Mutating an antibody Fv against a single-stranded DNA-binding protein

The target is the single-stranded DNA-binding protein of an Actinomycetes bacterium.

Target sequence: MNGLNQFVLLGNLSRDPEIKYTNEGLAITDLRIAVNKRWRDKDGNENENVDFFNVTAWNRLAENCAGKLKKGDRVIISGRLNHRSFDTKDGKKINIMNIVADVVAPSLEFSLPDLSSENNALSESADSEVRLD

Starting Fv, numbered sequentially along each chain: VH: EVQLVESGGGLVQPGGSLRLSCAASGFTFSLYNMHWVRQAPGKGLEWVAAIRTFDGSTYYADSVKGRFTISADTSKNTAYLQMNSLRAEDTAVYYCSRSDWWSDLDVWGQGTLVTVSS VL: DIQMTQSPSSLSASVGDRVTITCRASQDIRSYLAWYQQKPGKAPKLLIYSASSLESGVPSRFSGSRSGTDFTLTISSLQPEDFATYYCQQNLYITLTFGQGTKVEIK

Predicted complex (target, then binder):
């Protein structure tokens, strides 16, 4: 009898992923994903909310993400929720929930131009999507 | 303004216990890791412990493992260091600091002195 | 474990001097090295991250470089406010390690 534990996010990296290693030598990186939500209220006003998610990647996936992804890159992440609970010495129960990536893929949603943006540190990416040229 | 303020330092006998606090303000606490770094009088910096505030994962230097416990209360934007079984060599100024994930320690508190002496 | 060996342990210099401090990692840490400045009675302050990038607000007379596992902090023209102790620190591994420090004193 198998359950289902799957978590899927589509959003933009809010920072560059950096590779790190545990004392045991396991590769780890955190992917901080901004997920936009937009809606129109009853008065016709446009509203926007941005949720931030921290997603952990391990081992080879961690190295690949840190080596290939940058702030602003749009990605889809498929993974799972990892639940841990433990008792503290004073008898309280602590529950921890984090997202662990199984697959990370770049989104081609906005990558129509084939050319690279060779304009040096041009600021046309005014903190919006990475490759919307 | 980003600030970290340590408190709870003092004089304690060997074998005693002490709890340090680090109150954070001016940033989203859950997006940063919190660290304790100590400096014995006239000596260099020694990293002690870290907590990943997002999921509560903790890490310790070998010199304090089993005696010290780092924790965080995200509802209070505060990190703690519970120090048990204190020894004379734990005498130091204890700084708290933050990092954007495991990156650099970009903001430091002013430190709180812990003296372990008979 | 990664050891960070700084040299020299101390030096004396005059205002206007070029000062070079070195830090060697016991194994490859890529560019995951930071430099901190600490004045007496004060908390450390981040100067350089990623081996060579200046933290915001740090004067351009400070620079960092890497050659393999050897890292260098250079102050191109020492100023009175630069007399301090400098620490390198690796952060490739989650268990952070600092060098022993280099004290820069006024001549």
């Amino acid at each position: 009898m198998n359950g289902l534990n799957q978590f899927v996010l589509l959003g933009n990296l809010s920072r560059d992923p950096e590779i790190k290693y545990t004392n045991e030598g396991l590769a780890i990186t955190d992917l901080r994903i901004a997920v936009n939500k937009r809606w129109r209220d009853k008065d016709g006003n446009e509203n926007e909310n941005v949720d931030f998610f921290n997603v952990t990647a391990w081992n080879r996936l961690a190295e690949n993400c840190a080596g290939k992804l940058k702030k602003g890159d749009r990605v889809i992440i498929s993974g799972r929720l990892n639940h841990r609970s433990f008792d503290t010495k004073d008898g309280k129960k602590i529950n921890i929930m984090n997202i662990v990536a199984d697959v990370v893929a770049p989104s081609l949603e906005f990558s129509l131009p084939d050319l690279s943006s060779e304009n040096n540190a041009l600021s046309e990416s005014a903190d919006s999507e990475v490759r919307l040229d | 303004e980003v600030q970290l303020v340590e408190s709870g330092g003092g004089l304690v006998q060997p074998g005693g216990s002490l709890r340090l606090s680090c109150a954070a303000s001016g940033f989203t606490f859950s997006l940063y890791n919190m660290h304790w770094v100590r400096q014995a009088p006239g000596k260099g910096l020694e990293w002690v412990a870290a907590i990943r505030t997002f999921d509560g994962s903790t890490y310790y230097a070998d010199s304090v493992k089993g005696r010290f416990t780092i924790s965080a209360d995200t509802s209070k934007n505060t990190a703690y260091l519970q120090m048990n079984s204190l020894r004379a060599e734990d005498t130091a100024v204890y700084y708290c600091s933050r990092s954007d994930w495991w990156s650099d320690l970009d903001v430091w508190g002013q430190g709180t002195l812990v003296t372990v002496s008979s | 474990d990664i050891q960070m060996t700084q040299s020299p342990s101390s030096l004396s210099a005059s205002v206007g001097d070029r000062v070079t401090i070195t830090c060697r990692a016991s194994q490859d840490i890529r560019s995951y090295l930071a430099w901190y400045q600490q004045k007496p009675g004060k908390a450390p302050k981040l100067l350089i991250y990623s081996a060579s990038s200046l933290e915001s607000g740090v004067p351009s007379r400070f620079s960092g470089s890497r050659s393999g596992t050897d890292f260098t902090l250079t102050i191109s023209s020492l100023q009175p406010e630069d007399f301090a102790t400098y620490y390198c620190q690796q952060n490739l591994y989650i268990t952070l390690t600092f060098g022993q420090g280099t004290k820069v004193e006024i001549k």

Every structure and binding effect described here is computed, not measured.

1. VL L96→F is predicted to bind more tightly than the starting design and becomes the incumbent, the design on which further mutants are built. Neither side chain at this CDR-L3 position keeps a consistent hold on the target, but nearby VL I94 gains contact with target K20. The larger ring may act indirectly, by adjusting the loop.

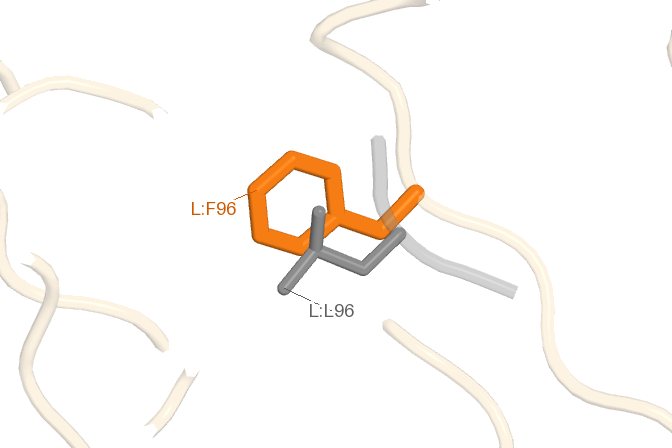
VL L96→F, with the old side chain gray and the new one orange; target residues, blue in other close-ups, are too distant to appear. The close-ups each come from a single predicted structure, whose polar contacts are dashed; the description keeps to bonds found in a majority of the models.

2. VH F54→Y with VL N91→D leaves predicted binding about the same, and the incumbent stays. In CDR-H2, the tyrosine keeps contact with target N54, loses target N98 and adds a hydrogen bond to target D30. The CDR-L3 aspartate adds a salt bridge to target K20. Losses elsewhere may offset these gains: VL Y32 leaves target K20, and VL T95 leaves target N23.

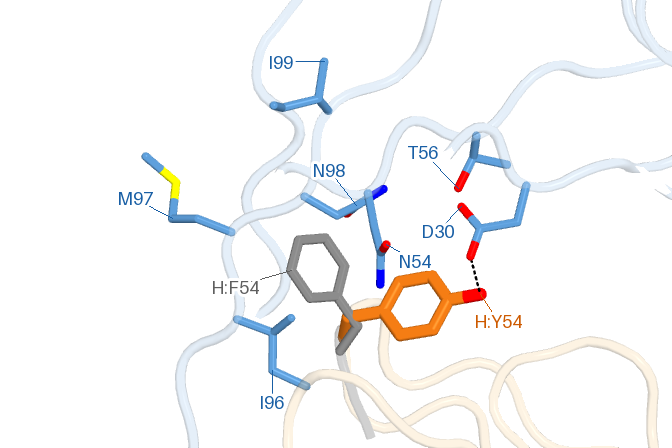
VH F54→Y beside target D30, N54, T56 and N98.

3. VH D100→E with VH W101→S is favored by the calculation, and both CDR-H3 mutations are carried forward. The aspartate formed a salt bridge with target R32, whereas the longer glutamate reaches both R15 and R32. The tryptophan simply lay against target D30, while the serine also hydrogen-bonds to it. Both suit this charged patch, so neither can take sole credit.

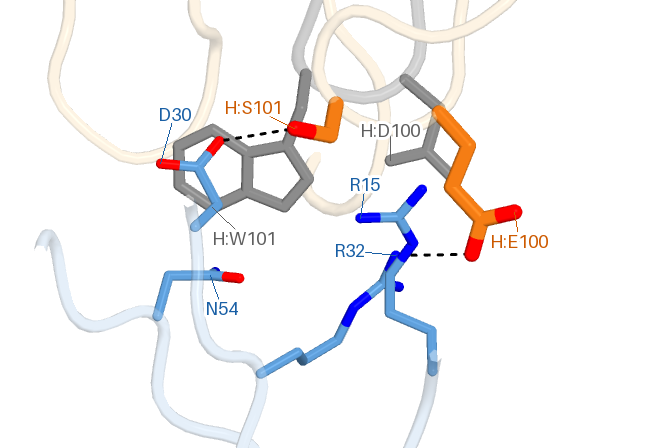
VH D100→E and W101→S with target R15, D30 and R32.

4. With VH R52→Y and VH S101→E, predicted binding is far weaker, and the pair is discarded. VH R52 in CDR-H2 had made a salt bridge to target D30 and a hydrogen bond to target T56. The mutant cannot be placed reliably on the target. Plausibly, D30 is left without its positive partner and faces a repelling carboxylate instead of serine.

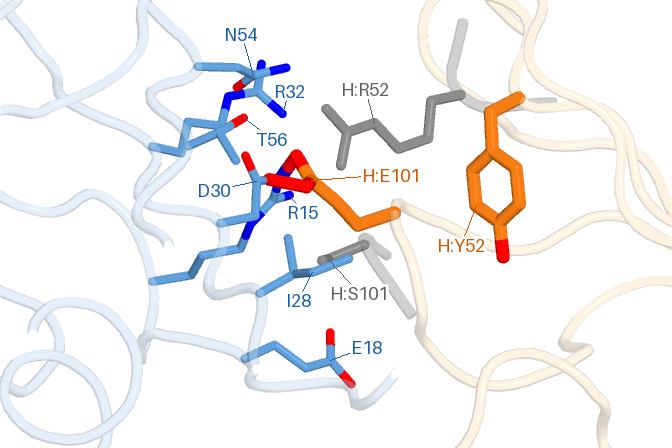
VH R52→Y and S101→E with target R15, D30, R32 and T56.

5. VH F54→Y alone is predicted to be tolerated but brings no advantage, so phenylalanine stays. Either ring rests against target N54, and the hydroxyl again bonds to target D30. That bond may only repay the cost of stripping water from the polar groups.

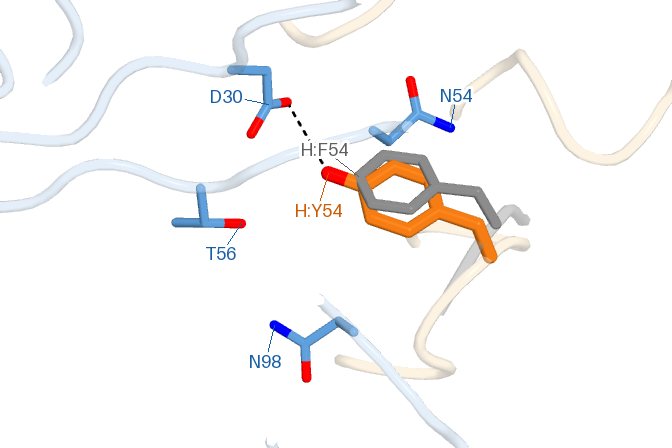
VH F54→Y near target D30, N54, T56 and N98.

6. VL L92→A with VL I94→F is strongly disfavored by the calculation and is dropped. Both original CDR-L3 residues formed backbone hydrogen bonds with Y21 on a target strand, their side chains meeting target Y21 and T22 respectively. The mutant's placement is too uncertain to interpret, though shrinking one side chain while enlarging the other could spoil this pairing.

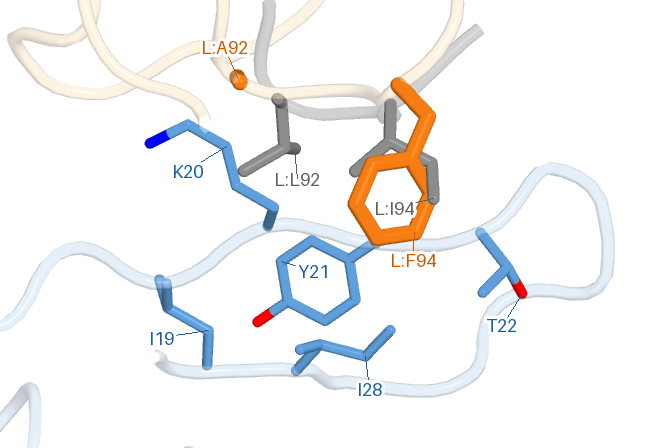
VL L92→A and I94→F with target I19, K20, Y21 and T22.

7. The mutant carrying VH S30→P and VH D55→W is predicted to bind more tightly and becomes the incumbent. In CDR-H1, serine only grazed target N54, whereas proline sits against target F86 and I94. In CDR-H2, aspartate met target N98, whereas tryptophan covers target N82, N98 and V100. The Fv shifts: VH L31 moves from target R32 to I96, VH F54 trades target N54 for N82 and a backbone hydrogen bond to R84, and VH R52 releases target T56. Burial of these largely nonpolar strand surfaces probably explains the pair's benefit.

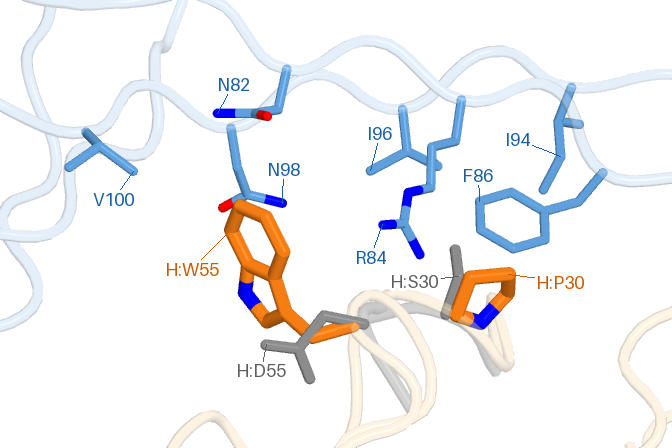
VH S30→P and D55→W with target N82, F86, I94, N98 and V100, the old binder overlaid on the new pose.

8. VH T53→Y with VL L92→F is predicted to be highly damaging, and neither is kept. The CDR-H2 tyrosine lies against target F86, which threonine only brushed, but VH F54 loses its own contact with that ring. VL F92 retains target Y21 but loses the leucine's contact with target I19, and VH E100 loses its bridge to target R15. Despite new VH framework contacts with target D87 and K89, the bulkier rings may disturb the fit.

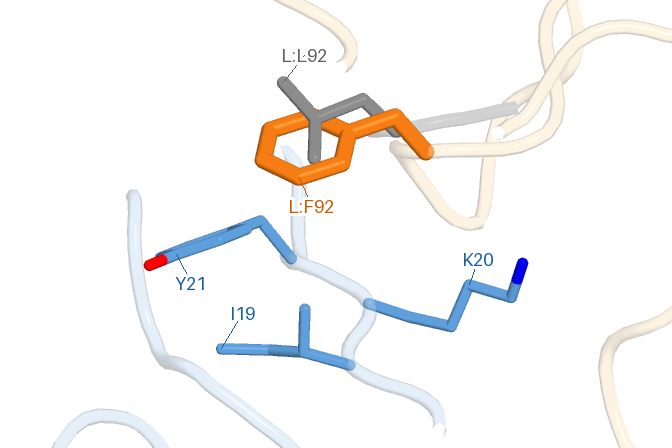
VL L92→F beside target I19, K20 and Y21.

9. For VL N91→D alone, predicted binding is weaker, so asparagine stays. Aspartate preserves the backbone hydrogen bond to target K20 and adds a salt bridge. However, VH E100 loses its bridge to target R15, and VL R30 leaves target I19. As in mutant 2, pairing a charge with this lysine brings no net benefit.

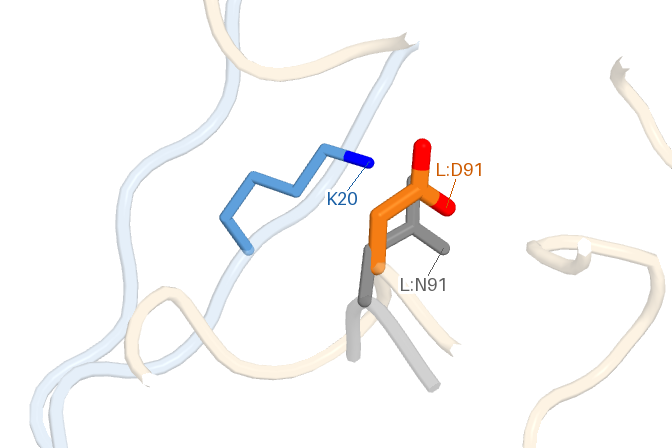
VL N91→D beside target K20.

10. The calculation disfavors VH P30→D with VH W55→D, and the incumbent stands. VH D30 only skims target N54, and VH D55 retains just target N98. The Fv shifts and regains the older contacts given up in mutant 7. Carboxylates appear to be poor substitutes for rings against target F86, I94 and V100.

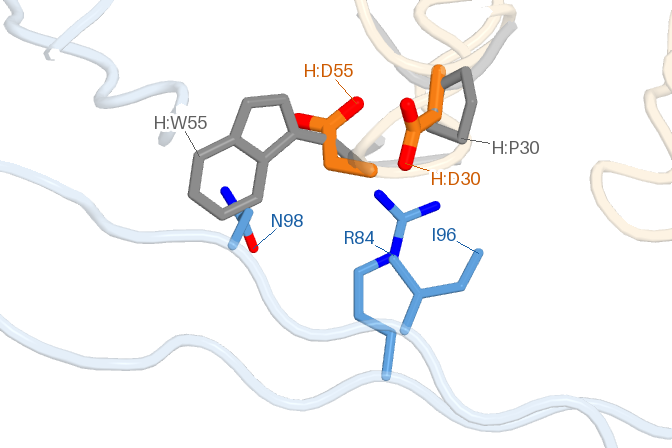
VH P30→D and W55→D with target R84, I96 and N98, the old binder overlaid on the new pose.

11. VL R30→L with VL N91→E is predicted to bind more weakly and is set aside. In CDR-L1, arginine lay against target I19, while the shorter leucine finds no lasting partner. Glutamate keeps the backbone bond to target K20 without forming a salt bridge. VL Y32 exchanges contact with target K20 for a hydrogen bond to target P17, and the bridge to target R15 is lost. Either mutation could be responsible.

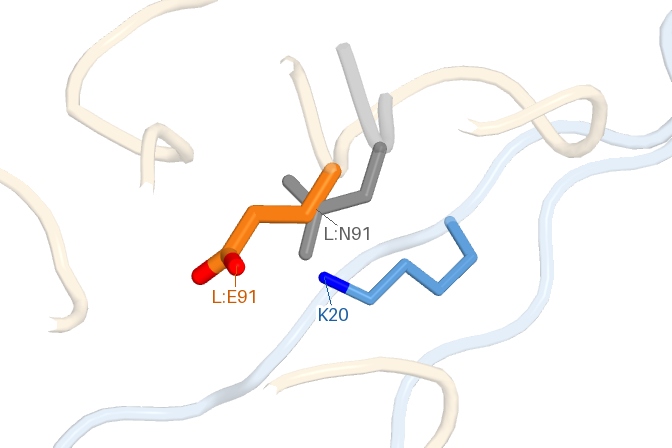
VL N91→E beside target K20.

12. VL I94→Q makes predicted binding far weaker, and isoleucine is retained. Glutamine keeps the backbone bond to target Y21 and the contact with T22, but no longer nestles against Y21. Across the interface, VH F54 loses target N82 and VH W55 loses target V100. The branched nonpolar side chain may help seat the whole Fv, although these changes hardly explain so large an effect.

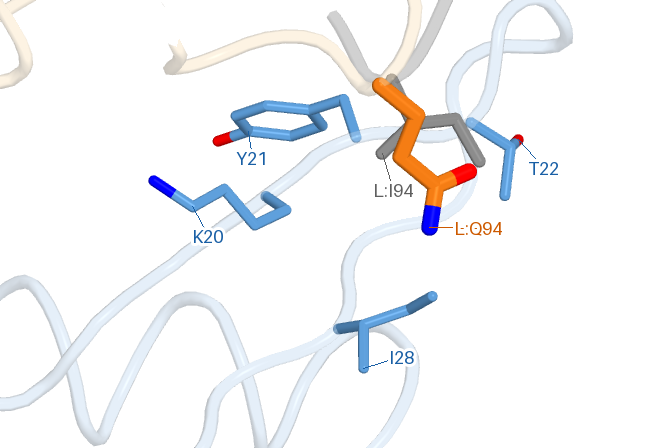
VL I94→Q with target K20, Y21, T22 and I28.

13. VH F54→L is predicted to be damaging and is not adopted. In the incumbent, phenylalanine lies among target N82, R84, F86, I96 and N98. Leucine keeps I96, N98 and the backbone bond to R84 but gives up the remaining packing. Although VH R52 regains target T56, the site seems to need the broader aromatic face.

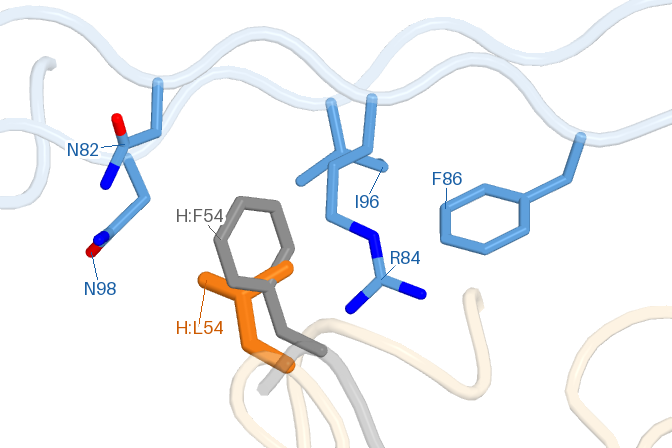
VH F54→L among target N82, R84, F86, I96 and N98.

14. VL T95→P is predicted to be advantageous and joins the incumbent. Threonine hydrogen-bonded to N23 in a target loop, which proline scarcely reaches. Instead, VH Y59 meets target T22, VH Y60 makes a backbone hydrogen bond to target N23, and VH K65 forms a salt bridge with target E24. Proline may stiffen CDR-L3 in a shape that lets VH approach. These gains apparently outweigh the loss of CDR-H3 bonds to target R15 and D30 and of VL R30's contact with target I19.

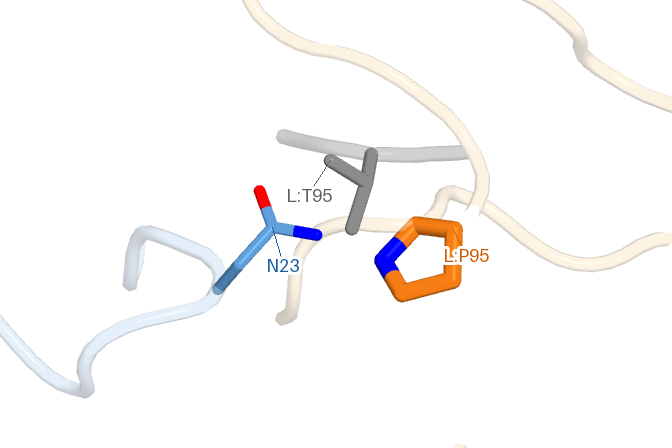
VL T95→P beside target N23.

15. VH P30→G with VH W55→D is predicted to bind much more weakly, leaving the incumbent in place. Glycine loses the proline's contacts with target F86, I94 and I96, and aspartate only grazes target R84 and N98. VH F54 also loses its packing against target N82, R84 and F86. Polar contacts return elsewhere but, as in mutant 10, seem unable to replace the buried surface.

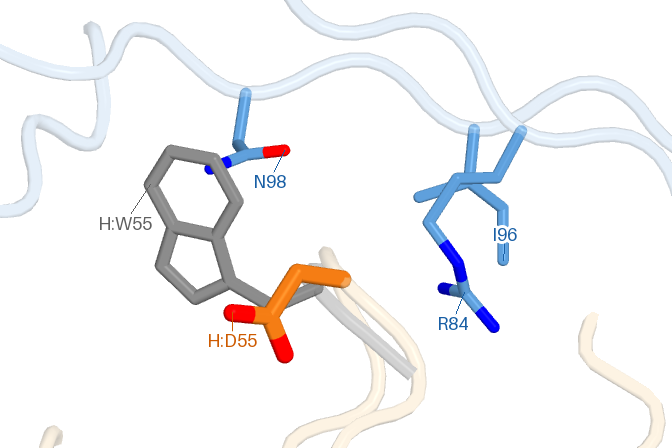
VH W55→D with target R84, I96 and N98, the old binder overlaid on the new pose.

16. VL N91→Y with VL I94→D is disfavored by the calculation and is not kept. Asparagine held target K20 through backbone and side-chain hydrogen bonds, whereas tyrosine makes only glancing contact. VL D94 keeps the backbone bond to target Y21 and adds a salt bridge to K20, but VH S103 loses its bond to that lysine. The neutral hydrogen-bond network may be worth more than the new charge pair.

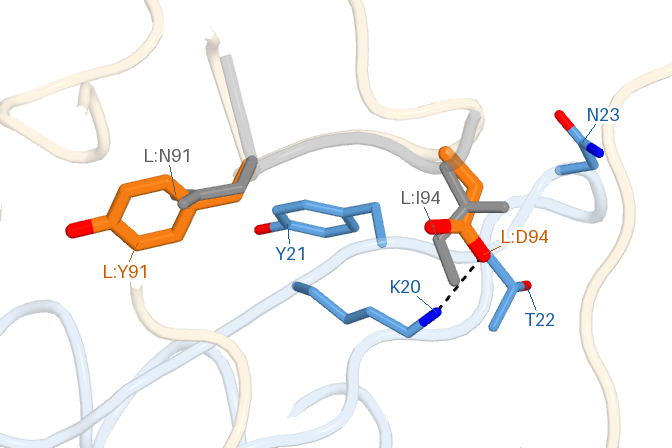
VL N91→Y and I94→D with target K20, Y21, T22 and N23.

The best design is mutant 14, which is predicted to bind far more tightly than the start and has a confidently modelled interface. It carries VH S30→P, D55→W, D100→E and W101→S, together with VL T95→P and L96→F.

Final Fv: VH: EVQLVESGGGLVQPGGSLRLSCAASGFTFPLYNMHWVRQAPGKGLEWVAAIRTFWGSTYYADSVKGRFTISADTSKNTAYLQMNSLRAEDTAVYYCSRSESWSDLDVWGQGTLVTVSS VL: DIQMTQSPSSLSASVGDRVTITCRASQDIRSYLAWYQQKPGKAPKLLIYSASSLESGVPSRFSGSRSGTDFTLTISSLQPEDFATYYCQQNLYIPFTFGQGTKVEIK

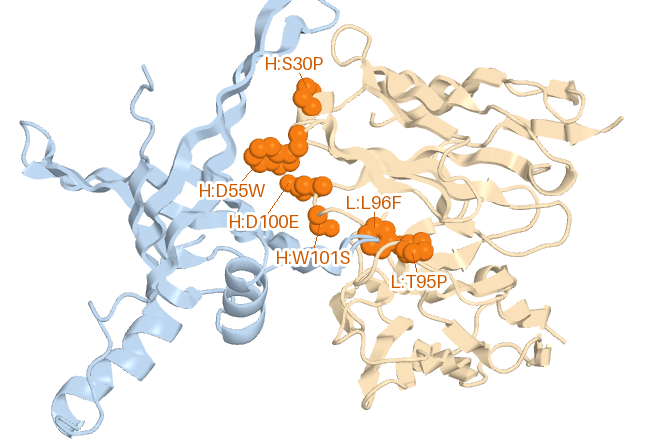
The final complex, with the target pale blue, the binder pale orange and side chains that differ from the start as orange spheres.

The predictions favor a binder that holds two regions of this target. On the strands bearing target N82, F86, I94, I96, N98 and V100, they favor nonpolar rings: proline at VH 30 and tryptophan at VH 55, tested only together, and phenylalanine at VH 54. Along target I19 to E24, they favor backbone pairing with Y21 through the aliphatic VL L92 and I94, and neutral hydrogen bonds to K20 from VL N91 and VH S103. VL F96 also ends up against that lysine, while proline at VL 95 accompanies VH contacts with the adjoining target loop. Target D30 keeps a positive partner in VH R52.

The predictions argue against small or acidic replacements at VH 30 and 55, leucine at VH 54, glutamine at VL 94, and exchanging VH R52 while placing an acid near target D30. Pairs that put aromatic bulk at VL 91, 92 or 94 are also disfavored, and added salt bridges to target K20 bring no predicted gain.